# Supplementary Note: Serial Substitutions in a Nanobody Against the Thioesterase YigI

The target was the medium/long-chain acyl-CoA thioesterase YigI from *Halodesulfovibrio*, and the binder was a nanobody of 115 residues. Residues are numbered sequentially along each chain, not by an antibody scheme.

Target sequence: MKDIHHELIDFIESGSPFHRFLNIQVIDAKPGFIKLRLPYKEQFGGNMERGILHGGISSMFVDIVAASTLWTHLGPEDKTATIDLRVDYQRPAMLEDLIGEGEVRMLGNSIANVHVRLYSASTPDTVQAEGRAVFHIKRKK

Starting nanobody sequence: EVQLVESGGGLVQAGESLRLSCAASGSSLSDIPSGWYRQPPGKQREGVAAILISGSTFYAESVKGRFAISKANAKNTVYLQMNSLRPEDTAVYYCKVNDGGTRYWGQGTQVTVSS

Folding the sequences together gives this model.
Amino acid sequence: MKDIHHELIDFIESGSPFHRFLNIQVIDAKPGFIKLRLPYKEQFGGNMERGILHGGISSMFVDIVAASTLWTHLGPEDKTATIDLRVDYQRPAMLEDLIGEGEVRMLGNSIANVHVRLYSASTPDTVQAEGRAVFHIKRKK
Amino acid sequence: EVQLVESGGGLVQAGESLRLSCAASGSSLSDIPSGWYRQPPGKQREGVAAILISGSTFYAESVKGRFAISKANAKNTVYLQMNSLRPEDTAVYYCKVNDGGTRYWGQGTQVTVSS
């Protein structure tokens, strides 16, 4: 897939009941790169007294961003499986929209490595968490 | 409630141009992605063009180079400029937005291209 089609955008935003539930929005996309917004929901709160999101929201969003980034290189009949997901929490995520940026770091025939950065929408210069994901790819032939 | 009103459809000859408009109310197009779909006679609805919040645009391969999506935030309107029209472009054209995970569709506007 050389170009991004709006069918991919719809797939990311609405192709999964979970993504629809989360209201995932695609801010930007290009081959090997994606930028997503996770709109804030009160249900995402972790420590409400300190005003921070549950840490599980960050790891879940890393997974979504990483997978969505990989799909910018894949066709609709390809299959993937997450082999490894690592999340490094650096700062608390605030009770607001969370932004995730994904970048493919290595793309082989059957293995891919994607890096993710998360940050709160109001503080784009402050990385909240970083993620690394490794995927197995089974290409349709 | 988000409402979308398409206009600008009609009957044209092959090779001519049309500009479709979709006026939105109940949501700001600057904050949400929007796009155009079409349903040719007897076929499933298919995507034509999309414009992201960032302003990036995407097109179906069959219309690339001939169609252009744009929006005017001041008018809360998304447009589809259709050039070099062909008989296979004949379809009902629909505007779509995705606001908060809910898809909103317009009523559609008929475009007919005669040879």

The structures were computed, and each effect was inferred by comparing how a structure prediction model rated the interfaces; nothing was measured, and whether any design truly binds is unknown.

## 1. p.Ile53Gly, p.Phe58Tyr and p.Gly100Arg

The first design combined two substitutions in CDR2, p.Ile53Gly and p.Phe58Tyr, with one in CDR3, p.Gly100Arg. The variant's grip on the target was predicted to be looser than that of the starting nanobody, which remained the running best. The model could not place either binder reliably on the target, so no contacts were available to explain the result. Nor can the drop be assigned to any one of the three substitutions.

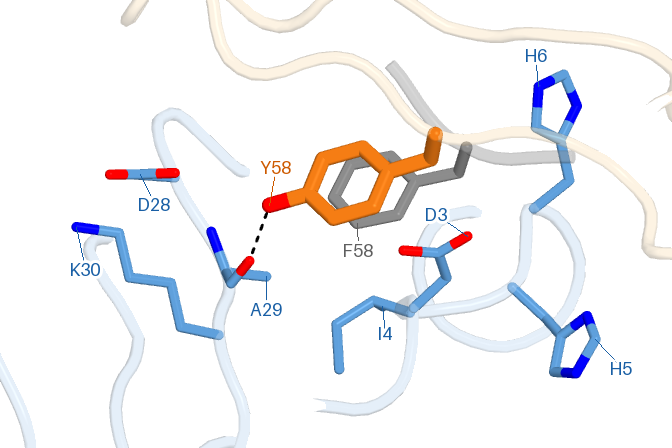
Close-up of p.Phe58Tyr, with the old side chain in gray, the new one in orange and target residues Asp3, Ile4, His5, His6, Asp28, Ala29 and Lys30 in blue. Dashes in these pictures mark polar contacts in a single prediction; the text counts only contacts that most of the models share.

## 2. p.Ile53Trp

The second design returned to the starting nanobody and changed only CDR2, through p.Ile53Trp. Binding after this substitution was predicted to be weaker, and the starting nanobody was kept. The exchange put a large aromatic side chain where a compact aliphatic one had been. Again neither version had a dependable placement, so the contacts cannot say why the tryptophan fared worse.

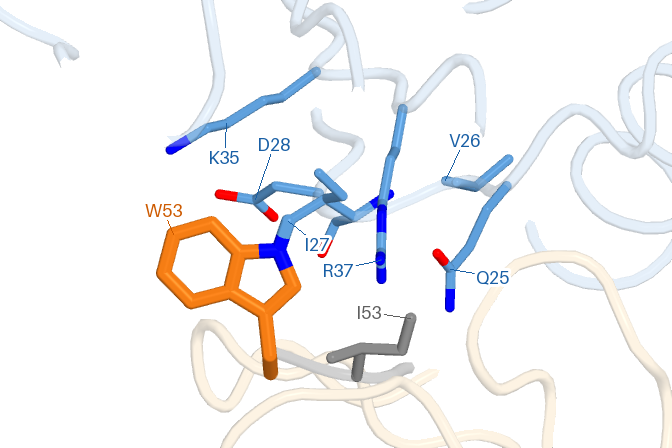
Close-up of p.Ile53Trp, with target residues Gln25, Val26, Ile27, Asp28, Lys35 and Arg37.

## 3. p.Pro33Tyr

The third design carried p.Pro33Tyr, in CDR1. Given this substitution, the model would expect greatly improved binding, and the design became the running best. Pro33 had no reliably modelled contact, whereas Tyr33 was placed against Ile9 of the target. An aromatic ring can bury nonpolar surface against an isoleucine, which may have contributed. With no trustworthy starting pose to compare, however, the size of the gain remains largely unexplained.

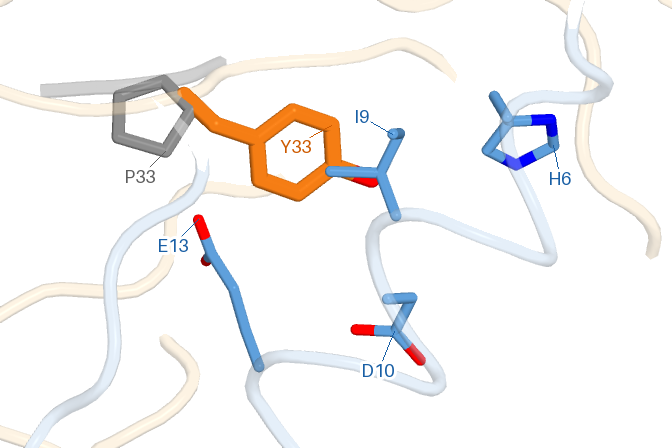
Close-up of p.Pro33Tyr, with target residues His6, Ile9, Asp10 and Glu13.

## 4. p.Leu52Phe

With Tyr33 in place, the next design introduced p.Leu52Phe in CDR2. After this substitution, the affinity for the target was predicted to be much lower, so Leu52 was retained. Leu52 had rested against the target's Ile9, Ile27 and Asp28; Phe52 kept all three and added Val26 and Ala29. The backbone of the binder's Ala49 also gained a hydrogen bond to His6, but Asn98, in CDR3, lost its hydrogen bond to Ser14. The bulkier ring may have been accommodated at the expense of contacts elsewhere, since local packing alone would have suggested the opposite result.

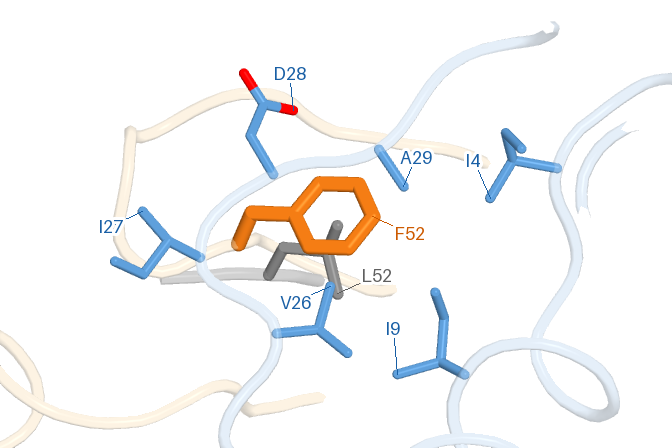
Close-up of p.Leu52Phe, with target residues Ile4, Ile9, Val26, Ile27, Asp28 and Ala29.

## 5. p.Tyr33Ala

This design revisited CDR1 with p.Tyr33Ala, replacing the aromatic side chain of the running best with a very small one. Binding was evaluated for the substitution, which was predicted to help, and the design became the new running best. Tyr33 had packed against the target's Ile9, while Ala33 made only slight contact with Ile9 and Glu13. Elsewhere, the backbone of the binder's Gly47 gained a hydrogen bond to Glu7, and Asn98 came to rest against Glu13. A plausible reading is that the smaller residue let neighboring parts of the binder settle closer to the target.

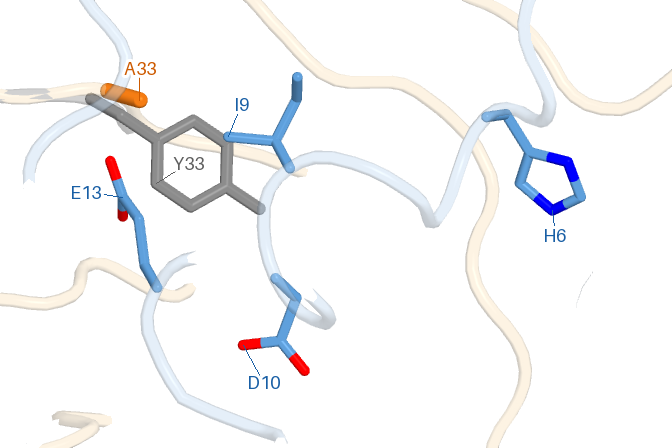
Close-up of p.Tyr33Ala, with target residues His6, Ile9, Asp10 and Glu13.

## 6. p.Asp99Gln

Here the running best, now with Ala33, received p.Asp99Gln in CDR3. The substitution was predicted to be a wash, and Asp99 was kept. It exchanged a negatively charged side chain for a neutral polar one, but neither residue had a lasting contact with the target. That absence fits the lack of any clear effect.

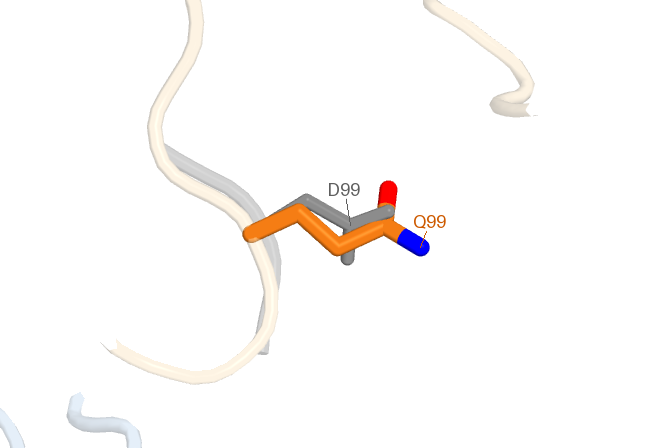
Close-up of p.Asp99Gln, with no target residue close enough to be drawn.

## 7. p.Gly101Thr

The next design placed p.Gly101Thr in CDR3. The variant's grip on the target was predicted to be far looser than before, and Gly101 stayed. The backbone hydrogen bond from position 101 to the target's Asn23 survived, so the damage appeared elsewhere. Phe58 lost its packing on His6, and Asn98 lost hydrogen bonds to Asp10 and Ser14, gaining only one from its backbone to Gln25. The binder's Arg103 also came near the target's Arg20, a pairing of like charges. The added side chain may have shifted the loop, as glycine has none to accommodate.

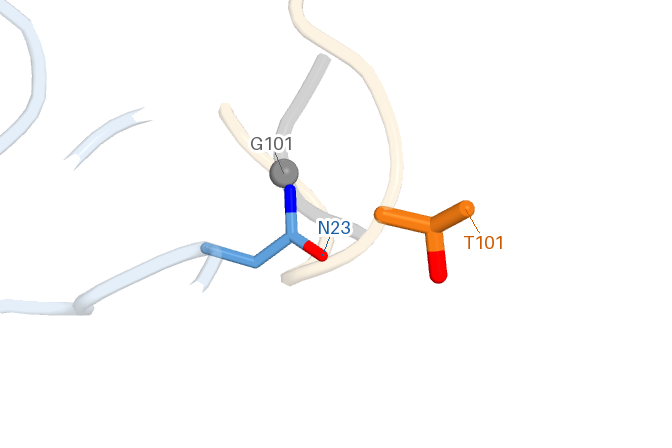
Close-up of p.Gly101Thr, with the old binder laid onto the new pose and target residue Asn23.

## 8. p.Phe58Met, p.Asn98Tyr and p.Gly100Arg

This design combined p.Phe58Met in CDR2 with p.Asn98Tyr and p.Gly100Arg in CDR3. Binding after the three substitutions was predicted to be weaker, and none was carried forward. Met58 still packed on the target's Ile4, His6 and Ile9 but no longer on Ala29. Asn98 had formed hydrogen bonds to Asp10, Glu13 and Ser14; Tyr98 instead packed on Glu13, Ser14 and Arg20. Position 100 touched Asn23 only lightly in both versions, and Arg103 exchanged packing on Ser14 for a hydrogen bond to it. The lost polar contacts at position 98 may have mattered, but the design does not separate the three effects.

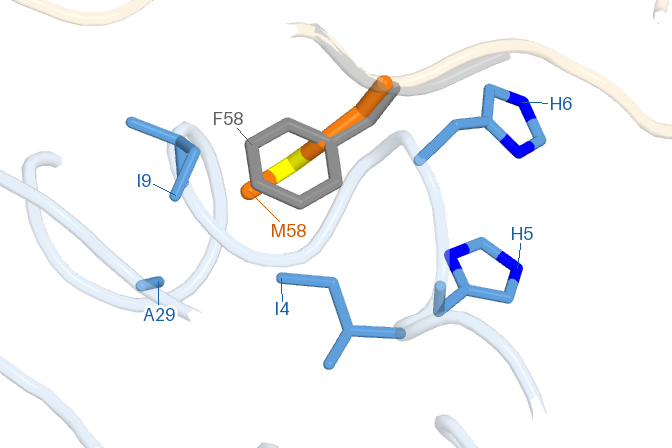
Close-up of p.Phe58Met, with target residues Ile4, His5, His6, Ile9 and Ala29.

## 9. p.Ile32Val

The ninth design made a conservative change in CDR1, p.Ile32Val. Given this substitution, the model would expect essentially unaltered binding, and Ile32 was kept. Both side chains only grazed the target's Gln25. Valine is slightly smaller than isoleucine but equally nonpolar, which is consistent with the small effect.

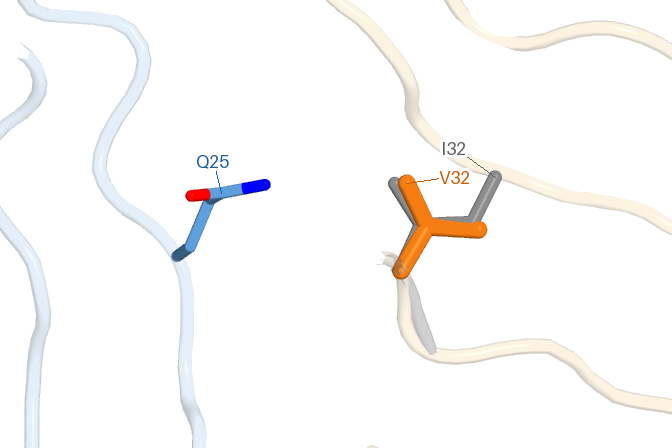
Close-up of p.Ile32Val, with target residue Gln25.

## 10. p.Ile53Tyr

This design returned to CDR2 with p.Ile53Tyr. After the substitution, the affinity for the target was predicted to be much lower, and Ile53 was retained. In the running best, Ile53 packed against the target's Ile27, one nonpolar side chain on another. With Tyr53, the model no longer settled on a reliable placement, so the new contacts cannot be read. The larger, more polar side chain probably suits this spot poorly.

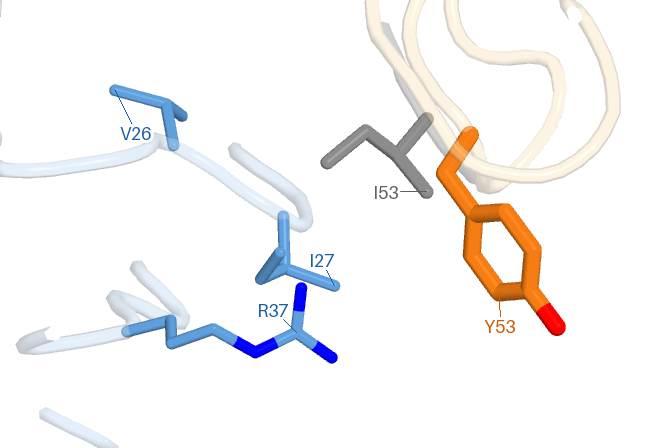
Close-up of p.Ile53Tyr, with target residues Val26, Ile27 and Arg37.

## 11. p.Arg103His

The substitution tested next was p.Arg103His, in CDR3. Binding was evaluated for this design, and the change was predicted to hurt it badly; Arg103 remained. Arg103 had formed a salt bridge with the target's Asp10 and packed on Ser14. His103 kept the packing and gained a hydrogen bond to Ser14, but the salt bridge was gone. The binder's Tyr37 picked up a hydrogen bond to Asp10, while the Gly47 backbone lost its bond to Glu7. Phe58 moved its packing from His6 to His5, and Ala60 lost its contact with His6. Histidine carries a positive charge less reliably than arginine, which probably made it a poorer partner for the aspartate.

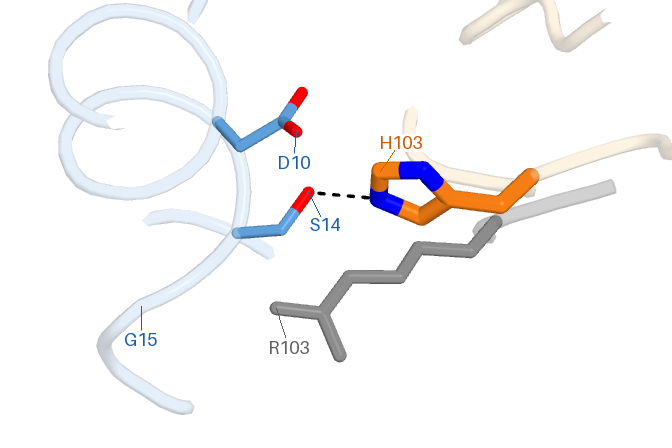
Close-up of p.Arg103His, with target residues Asp10, Ser14 and Gly15.

## 12. p.Ile53Val

Position 53 was changed once more, this time through p.Ile53Val. The substitution was predicted to be a wash, and the running best kept its isoleucine. Val53 packed on the target's Ile27 just as Ile53 had. The two side chains are both compact and nonpolar, which probably explains why one could stand in for the other.

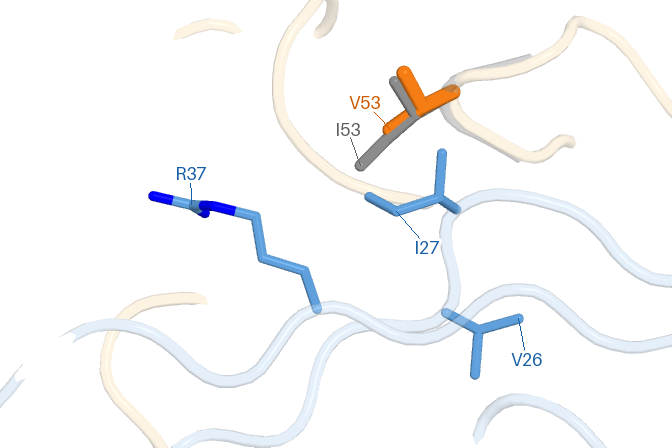
Close-up of p.Ile53Val, with target residues Val26, Ile27 and Arg37.

## 13. p.Ile32Gly

This design removed the side chain at position 32 of CDR1 through p.Ile32Gly. The variant's grip on the target was predicted to be far looser than before, and Ile32 stayed. The light contact with the target's Gln25 disappeared, as did the packing of Asn98 on Glu13. Those losses look small beside the predicted drop. Glycine's greater flexibility may have unsettled the loop, though the contacts do not show this directly.

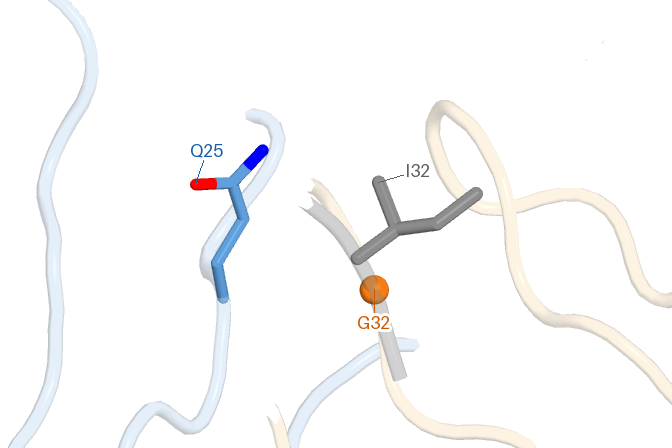
Close-up of p.Ile32Gly, with target residue Gln25.

## 14. p.Ser28Asn, p.Ile32Val and p.Leu52Ile

This design joined two CDR1 substitutions, p.Ser28Asn and p.Ile32Val, to p.Leu52Ile in CDR2. Binding after the three changes was predicted to be stronger, and all were carried into the new running best. Position 28 had no steady contact in either version, and position 32 still only brushed the target's Gln25. Ile52 packed on Ile9 and Asp28, giving up Leu52's contacts with Val26, Ile27 and Ala29. Asn98 also lost its hydrogen bond to Asp10 and its packing on Glu13. The contacts therefore do not explain the gain. As p.Ile32Val had made little difference alone, the benefit may lie with the other two substitutions or with the combination.

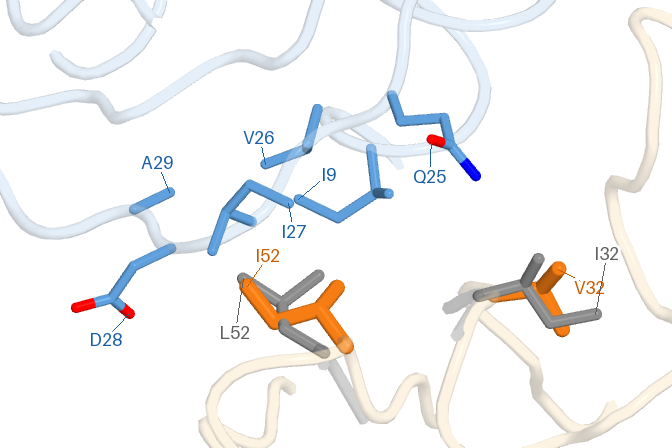
Close-up of p.Leu52Ile and p.Ile32Val, with target residues Ile9, Gln25, Val26, Ile27, Asp28 and Ala29.

## 15. p.Asp31Gln

Starting from the updated running best, this design carried p.Asp31Gln in CDR1. Given the substitution, the model would expect nearly unaltered binding, and Asp31 was kept. The modelled contact at this position was a hydrogen bond from the binder's backbone to the target's Gln25, and it persisted. Because the side chain took no part in that bond, its loss of negative charge could plausibly pass with little effect.

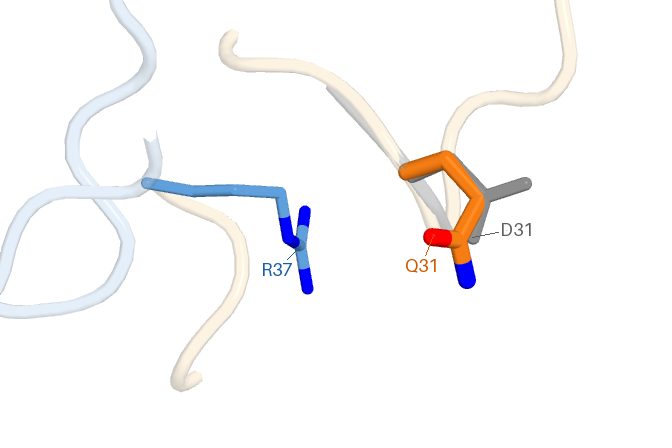
Close-up of p.Asp31Gln, with target residue Arg37.

## 16. p.Asn98Lys

The substitution here was p.Asn98Lys, in CDR3. After it, the affinity for the target was predicted to be lower, and Asn98 was retained. Asn98 had formed a hydrogen bond to the target's Glu13, whereas Lys98 only packed on that residue. A positive charge beside a glutamate might seem favorable, but no salt bridge was modelled. The lost hydrogen bond may account for part of the decline.

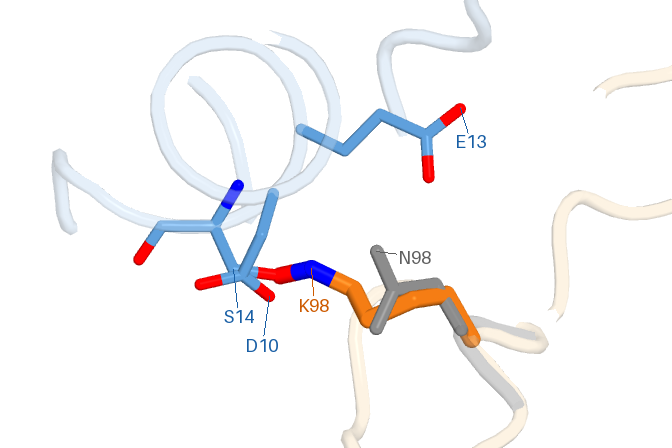
Close-up of p.Asn98Lys, with target residues Asp10, Glu13 and Ser14.

## Overall best design

The overall best was the design from the fourteenth trial, carrying p.Ser28Asn, p.Ile32Val, p.Pro33Ala and p.Leu52Ile relative to the starting nanobody. Its binding was predicted to be far stronger than the starting nanobody's, and its placement on the target was modelled with confidence.

Final nanobody sequence: EVQLVESGGGLVQAGESLRLSCAASGSNLSDVASGWYRQPPGKQREGVAAIIISGSTFYAESVKGRFAISKANAKNTVYLQMNSLRPEDTAVYYCKVNDGGTRYWGQGTQVTVSS

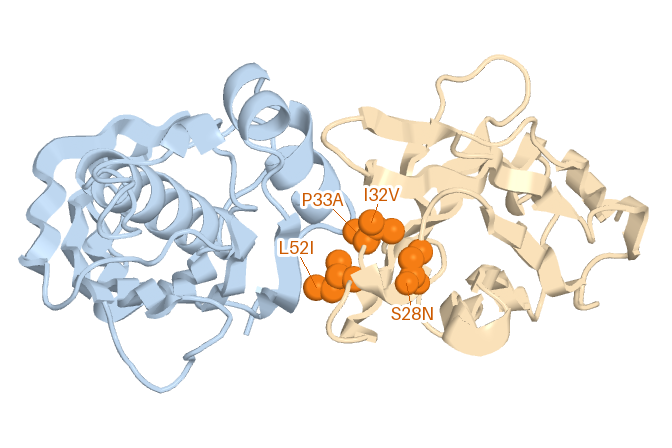
The whole final complex, with the target in pale blue, the binder in pale orange and the side chains that differ from the start as orange spheres.

## What this target wants from a binder

The predictions favor a compact, nonpolar CDR2 surface against the target's Ile9 and Ile27. At position 53, isoleucine and valine served about equally, while tryptophan and tyrosine fared worse. At position 52, phenylalanine was disfavored; isoleucine appeared in the best design, though its own contribution was not isolated. Phe58 packed on Ile4, His6 and Ile9, and both designs replacing it did worse, but always alongside other changes.

The target's acidic residues call for well-placed polar and basic partners. Arg103 and Lys96 formed salt bridges with Asp10, and Lys64 formed one with Asp3; of these, only Arg103 was tested, and histidine was a poor substitute. Ser54 and Ser56 made hydrogen bonds to Asp28 but were never varied. At position 98, the predictions favor asparagine, which can bond to Glu13, over lysine; tyrosine was tried only in combination.

Among the loop positions, Gly101 is best left without a side chain, while arginine at position 100 appeared only in combinations that lost ground. Position 33 favored alanine over tyrosine, and tyrosine over proline. Position 32 tolerated valine but not glycine. Positions 31 and 99 accepted glutamine with little predicted effect, so they seem freer to vary. Overall, the predictions advise against bulk in CDR2, against losing the positive charge at position 103, and against judging a substitution by its local contacts alone.